Target, oligoribonuclease: MKAKFKPQRILWLDMEMTGLDPVEDFPIEVAMIVTDWGFTEIAHFEGAAHWCSKKMQARFDKNKSFWYGDGATAREQLIAQNKATKITKAQLERDILAFLDEYFDDTPILLAGNSIHQDRRFIDHWFKKFSKRLHYRMLDVSAWKVVFEGKYGKKFAKPEDHRALEDIRGSIQELQYYLKKVKS

Starting nanobody: EVQLVESGGGLVKPGGSLRLSCAASGFTFSNYRMAWFRQAPGKEREFVSAITDNGSTYYVDSVKGRFTISRDNAKNSLYLQMNSLRAEDTAVYYCAAIPSDEKHGFGYFYWGQGTLVTVSS

The predicted pose of the binder on its target:
Amino acid sequence: MKAKFKPQRILWLDMEMTGLDPVEDFPIEVAMIVTDWGFTEIAHFEGAAHWCSKKMQARFDKNKSFWYGDGATAREQLIAQNKATKITKAQLERDILAFLDEYFDDTPILLAGNSIHQDRRFIDHWFKKFSKRLHYRMLDVSAWKVVFEGKYGKKFAKPEDHRALEDIRGSIQELQYYLKKVKS
Amino acid sequence: EVQLVESGGGLVKPGGSLRLSCAASGFTFSNYRMAWFRQAPGKEREFVSAITDNGSTYYVDSVKGRFTISRDNAKNSLYLQMNSLRAEDTAVYYCAAIPSDEKHGFGYFYWGQGTLVTVSS
Repeated sequence: MKAKFKPQRILWLDMEMTGLDPVEDFPIEVAMIVTDWGFTEIAHFEGAAHWCSKKMQARFDKNKSFWYGDGATAREQLIAQNKATKITKAQLERDILAFLDEYFDDTPILLAGNSIHQDRRFIDHWFKKFSKRLHYRMLDVSAWKVVFEGKYGKKFAKPEDHRALEDIRGSIQELQYYLKKVKS
Repeated sequence: EVQLVESGGGLVKPGGSLRLSCAASGFTFSNYRMAWFRQAPGKEREFVSAITDNGSTYYVDSVKGRFTISRDNAKNSLYLQMNSLRAEDTAVYYCAAIPSDEKHGFGYFYWGQGTLVTVSS
């Protein structure tokens, strides 16, 4: 009998990035929540790495419509965090892998979130060992959003978020909203 | 097609007031963050103000207390009330839109063609 991909746990993830270019931009913060298929939070992770301040500022300047607009407060907070942390990218990846080892076996992990393909591109570029732990299938809540808005004219009223973990909790709530609507 | 059309620009004396409007079509307005940007001659386009789908507002420091952004989702319209205008506010003002669920860093913005505001004595 051949084993099939049937994950019992879901790795929910959101990153704070300087922009959308996985090569030139930096993944400043990583947040994760582990759930089962009942969407009960089993564990969470938050981590940030230090980046060269000059390079980080250059990316904020390149993406200025957001970072000097409605993202200006977030930019200031991320700059202050970057000055305070000494955690390297390599150490952040080791911390991520230790967290995964605690909550997942050695089978491929289902990654989940809103527009999660964007986060996946950053993981694939910056976190090679983490990338190797992930299954190629992803649970993208934004695909559900497209269907419900396009076919049914329904949208989820997402809570105002202030942190990456709260963004993830919003994504979980959003999927639960859609799942409740699936029955006719 | 997505369309953003600004209006309400004009000539005004320092200390005066103007109200800009932006009529939006081609998307579900209530799902978008809306913003005003401006570009003075020979300068880069700069952020002025934004309003989220939930009504939170953001302003560049130079306009805080003088400019008020608002939206009317029933009319698919964005507004900028500009009071106590200064010569430095002279620019072409642009309406911009981005989906509220866009990832940080930037997504695409839809942009209008602009409306000219001239503040001159």

The site combines an acidic pair, target D14 and D119, with a nearby loop at T18 to L20, a partly helical stretch from N63 to D70, and a charged region from K145 to E160. Residues are numbered sequentially along each chain, without an antibody numbering scheme. All structures and binding outcomes here come from computational prediction, and none has been measured.

In the starting nanobody, CDR3 residue K103 forms salt bridges with the acidic pair, while D101, H104 and F106 rest against the surrounding surface. Target D70 is met by binder R33, A50 and Y58. The framework contributes too: F37 and F47 lie against target S65 and G69, and E44 pairs with target K64. Each design is built on, and compared with, the best so far, called the parent.

The first design, N54G in CDR2 with G107E in CDR3, scores about level with the parent. Binder N54 only grazes target K158 and E160, so glycine has little to give up, and the new E107 just brushes target S65. The pose shifts, breaking the hydrogen bond from binder N31 to target K155, separating binder A50 from target D70, and bringing binder D101 near the like-charged target E149. Neither mutation is kept.

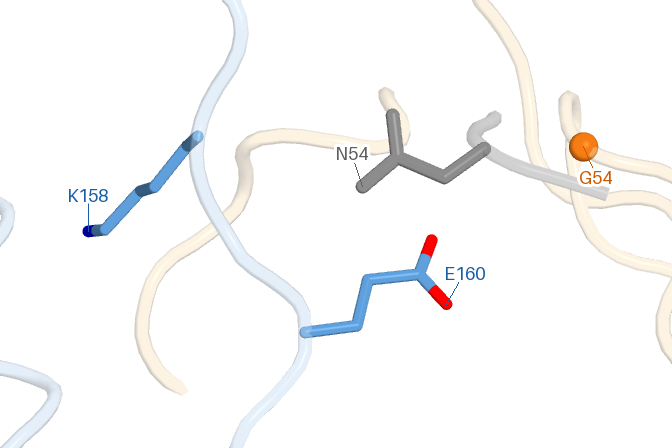
N54G beside target K158 and E160, with the old side chain in gray, the new in orange and target residues in blue. Only one of the repeated predictions is pictured each time, with dashes for its possible hydrogen bonds; the description keeps to bonds found in a majority of the models.

S56E in CDR2 with F109G in CDR3 is predicted to impair binding. In the parent, S56 hydrogen-bonds to target E160 and F109 has no lasting target contact. The variant cannot be placed reliably, so the cause is open: glutamate may repel E160, or glycine may loosen CDR3.

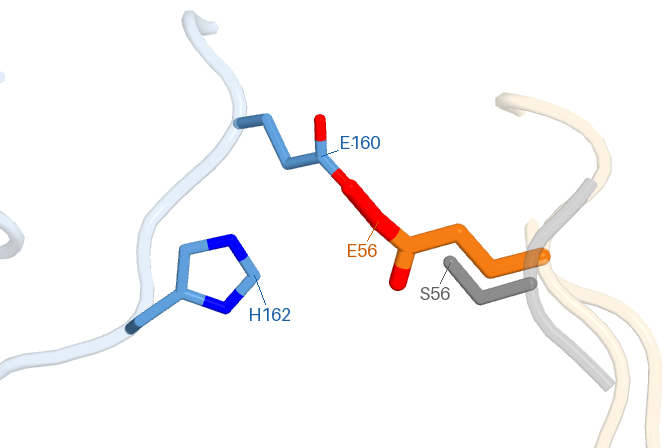
S56E near target E160 and H162.

With A50I in CDR2 and K103R in CDR3, predicted affinity decreases sharply. The parent's A50 sits against target D70, and its K103 adds a hydrogen bond to the backbone of target N114 to its salt bridges. No dependable pose emerges for the variant. Arginine keeps the charge, but its broader tip may fit poorly, or isoleucine may crowd D70.

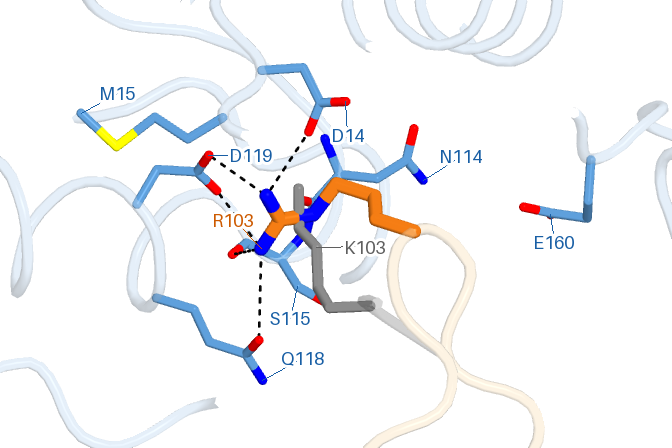
K103R among target D14, N114, S115 and D119.

Y58H in CDR2 with F109K is predicted to be tolerated, without displacing the parent. Histidine lies against target D70 as tyrosine does, and binder R33 gains packing against the same residue. Position 109 stays clear of the target. A smaller polar ring thus appears sufficient at 58.

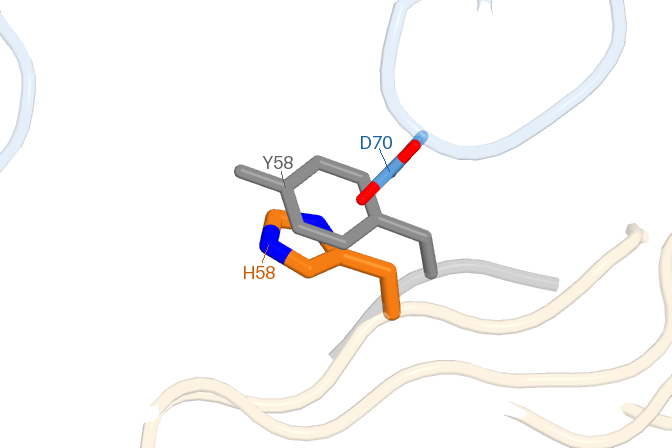
Y58H next to target D70.

The design carrying R33L in CDR1 and Y58V scores far below the parent. Both original side chains meet target D70, and the variant's placement is uncertain. Leucine cannot form the salt bridge and valine lacks the ring's reach, so the pair probably leaves this carboxylate without suitable partners.

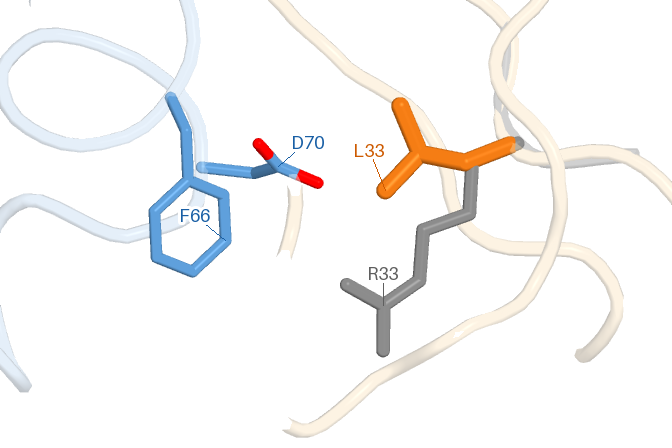
R33L with target F66 and D70, the variant overlaid on the parent's pose.

Two CDR3 mutations, D101Q and H104Y, are together predicted to be severely damaging. In the parent, D101 rests against target K145 and H104 against target F66. The variant yields no trustworthy pose. Removing a negative charge beside K145 could matter, as could forcing a larger ring into position 104.

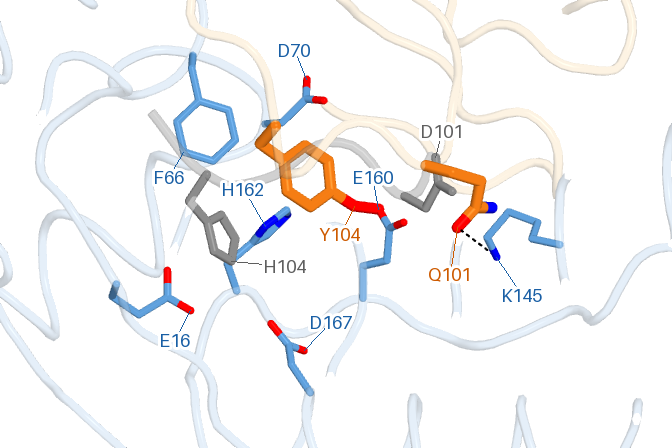
H104Y and D101Q amid target residues including E16, F66 and K145.

S30K with R33H, both in CDR1, is far inferior by the score. Binder S30 only skims target K155, whereas R33 holds the salt bridge to target D70, and the new contacts cannot be read with confidence. Histidine, shorter and mostly neutral, is probably a poor partner for D70, and lysine at 30 may also be repelled by K155.

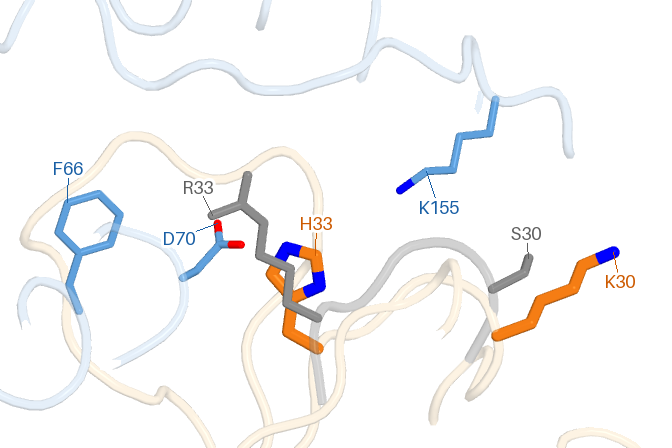
R33H and S30K with target F66, D70 and K155.

Predicted affinity decreases with A50T and F106L. The parent's F106 lies across target G19, L20 and N63, and its A50 adjoins target D70. Without a reliable pose for the variant, the explanation is tentative: leucine may cover the loop less well than a flat ring, or a branched side chain may fit badly at 50, as suspected for isoleucine.

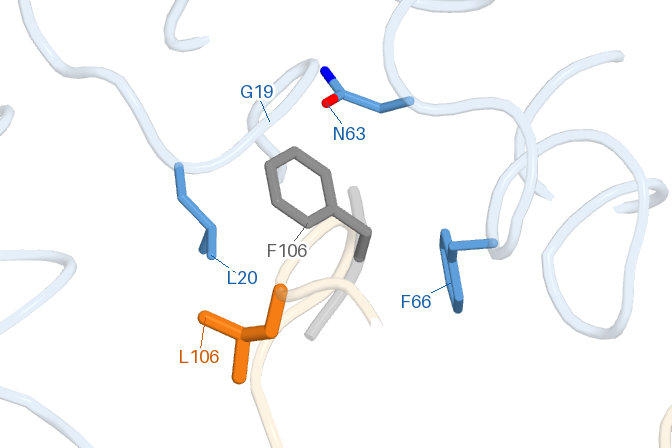
F106L by target G19, L20, N63 and F66.

Y58K combined with K103M scores below the parent. The ring against target D70 is gone, as is the charge that pairs with target D14 and D119, and the pose is unresolved. Methionine has roughly lysine's shape but cannot form salt bridges, a plausible cause that cannot be separated from the change at 58.

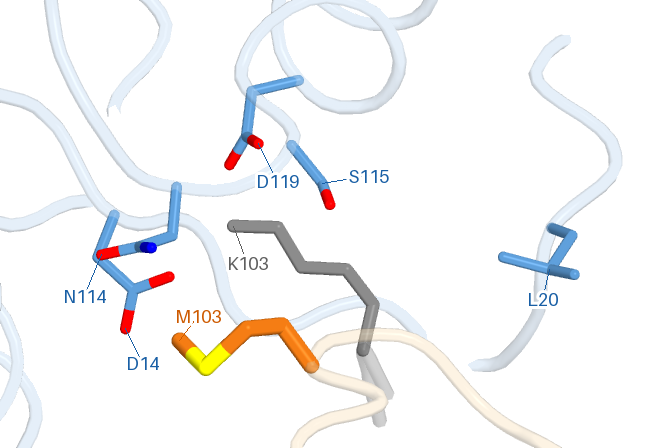
K103M among target D14, N114, S115 and D119.

With N31D in CDR1 and G107E, predicted affinity increases, and this design becomes the parent. The hydrogen bond from binder position 31 to target K155 turns into a salt bridge, while E107 makes no persistent contact. Binder R33 also gains packing against target D70, although binder D101 moves close to the like-charged target E149. Since G107E brings no gain alongside N54G, the new charge pair is the likelier explanation, but N31D is not tested alone.

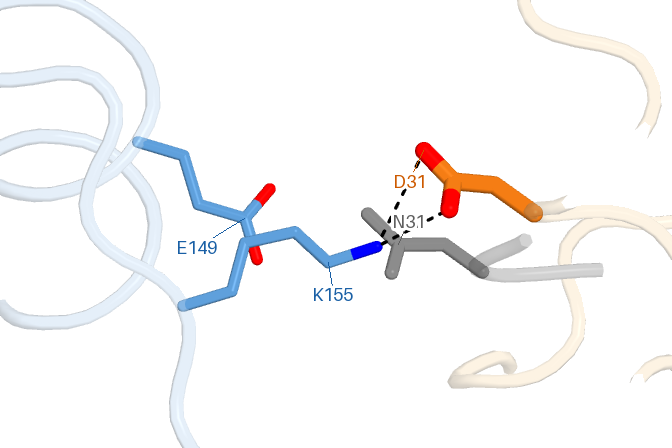
N31D near target E149 and K155.

N54R with F106H leaves predicted binding about unchanged, and the parent stays. In this parent, N54 hydrogen-bonds to target E160; arginine still lies against E160 but bonds to the backbone of target K158. Binder F106 spans target T18, G19, L20, F66 and W67, of which histidine retains only L20. Meanwhile binder H104 leaves target M17 and L20 for F66 and a hydrogen bond with E16. The new contacts may offset the lost packing.

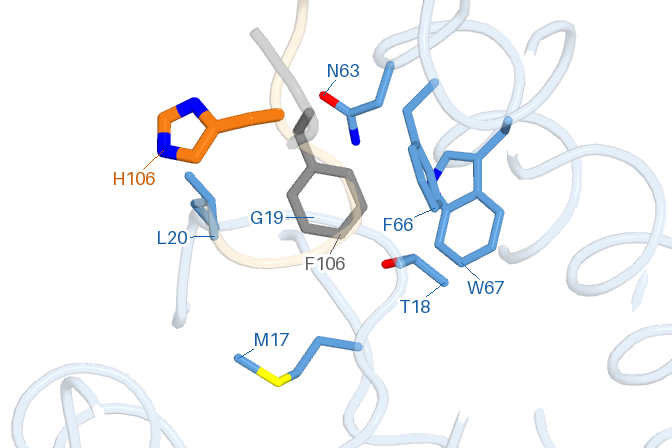
F106H with target M17 to L20, N63, F66 and W67.

R33H with D101P is predicted to impair binding greatly. The mutations replace the salt-bridge partner of target D70 and the acid beside target K145, and no credible pose results. Proline removes the like-charge pairing with target E149 but may distort CDR3. Both designs containing R33H fall steeply, which suggests that position 33 needs a full positive charge.

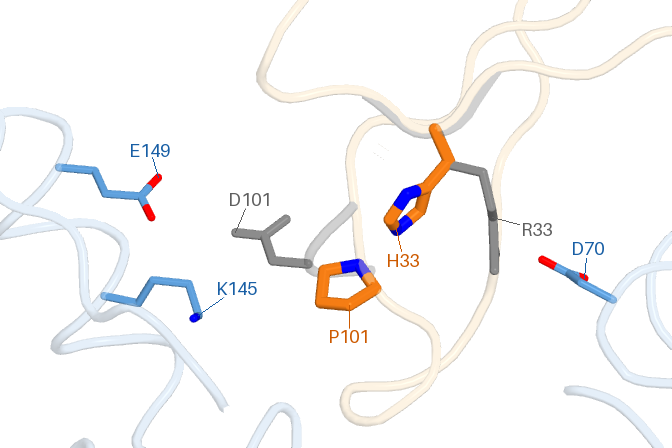
D101P and R33H with target D70, K145 and E149, the variant overlaid on the parent's pose.

R33K with S56K is far superior by the score, and both mutations are carried forward. Binder K33 keeps the salt bridge and packing with target D70, while K56, like the parent's serine, only brushes target E160. These contacts do not explain so large a gain. Lysine may fit D70 more comfortably, or a positive charge near E160 may help at a distance, consistent with the decline in the design containing S56E.

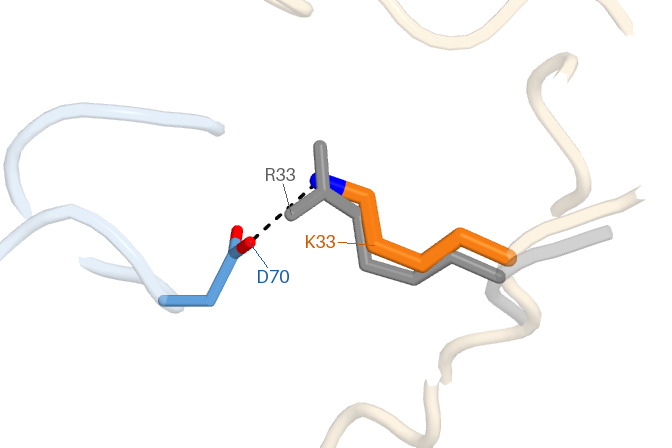
R33K beside target D70.

D101E with K103N scores far below the new parent. Glutamate at 101 behaves like aspartate, touching target K145 and staying near E149. Asparagine at 103, however, loses the salt bridges to target D14 and D119 and the hydrogen bonds to the backbone of N114 and S115, leaving only faint contact. Binder H104 also loses its hydrogen bond to target Q118. The contacts point to K103N as the main cause, presumably because asparagine is both short and uncharged.

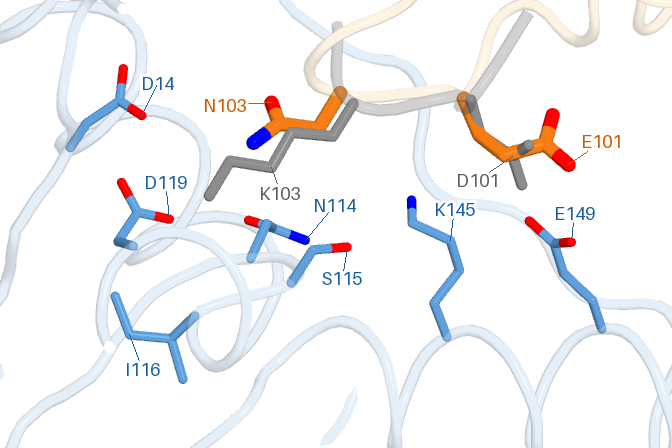
K103N and D101E with target D14, N114, S115, D119, K145 and E149.

K33R with D53A in CDR2 is predicted to be damaging and is not kept. Arginine makes the same kinds of contact with target D70 as lysine. Binder D53 has no stable contact, whereas A53 hydrogen-bonds through its backbone to target E160, which binder T52 now also touches. Binder F106 loses contact with target N63. The decline fits a preference for lysine at 33, though the contacts do not clearly explain it and D53A may contribute.

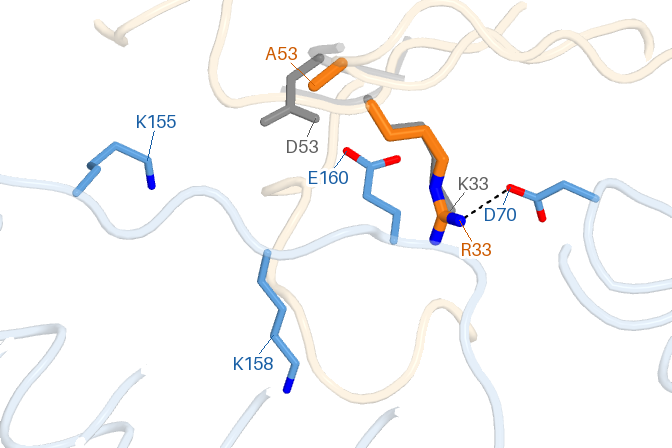
K33R and D53A with target D70, K155, K158 and E160.

The best design overall carries N31D, R33K, S56K and G107E. It scores far above the starting nanobody, and its interface is predicted with moderate confidence.

Final sequence: EVQLVESGGGLVKPGGSLRLSCAASGFTFSDYKMAWFRQAPGKEREFVSAITDNGKTYYVDSVKGRFTISRDNAKNSLYLQMNSLRAEDTAVYYCAAIPSDEKHGFEYFYWGQGTLVTVSS

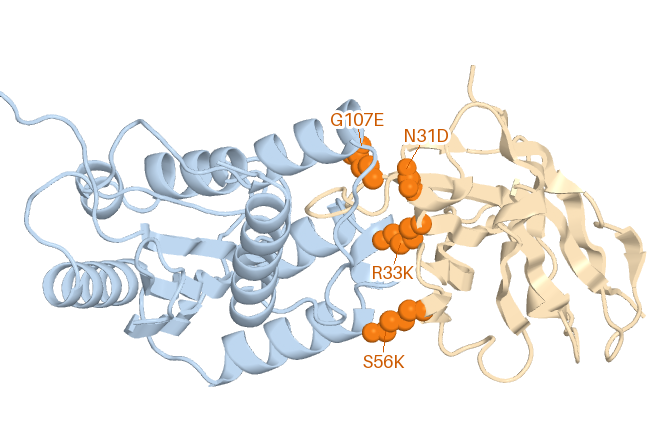
The final complex, with the target in pale blue, the binder in pale orange and side chains that differ from the start as orange spheres.

The predictions favor a binder that matches this target's charges, although mutations come in pairs, so each positional preference is an inference. Lysine at binder 103 reaches target D14, D119 and the backbone of N114 and S115, and every design replacing it scores lower, even with arginine. Target D70 is best served by a positive residue at 33, probably lysine, with a ring such as tyrosine or histidine at 58. Aspartate at 31 suits target K155, and lysine at 56 may suit the surroundings of target E160.

Around these charges, the best design uses binder H104 against target M17, L20 and Q118, and binder F106 across target T18 to L20, N63, F66 and W67, supported by framework F37, E44 and F47. Binder positions 54, 107 and 109 accept some variation, as does 106 with histidine. The predictions argue against neutral residues at 33 or 103 and, less firmly, against branched side chains at 50, an acid at 56, loss of the acid at 101, tyrosine at 104, and loss of the ring at 58 or 106.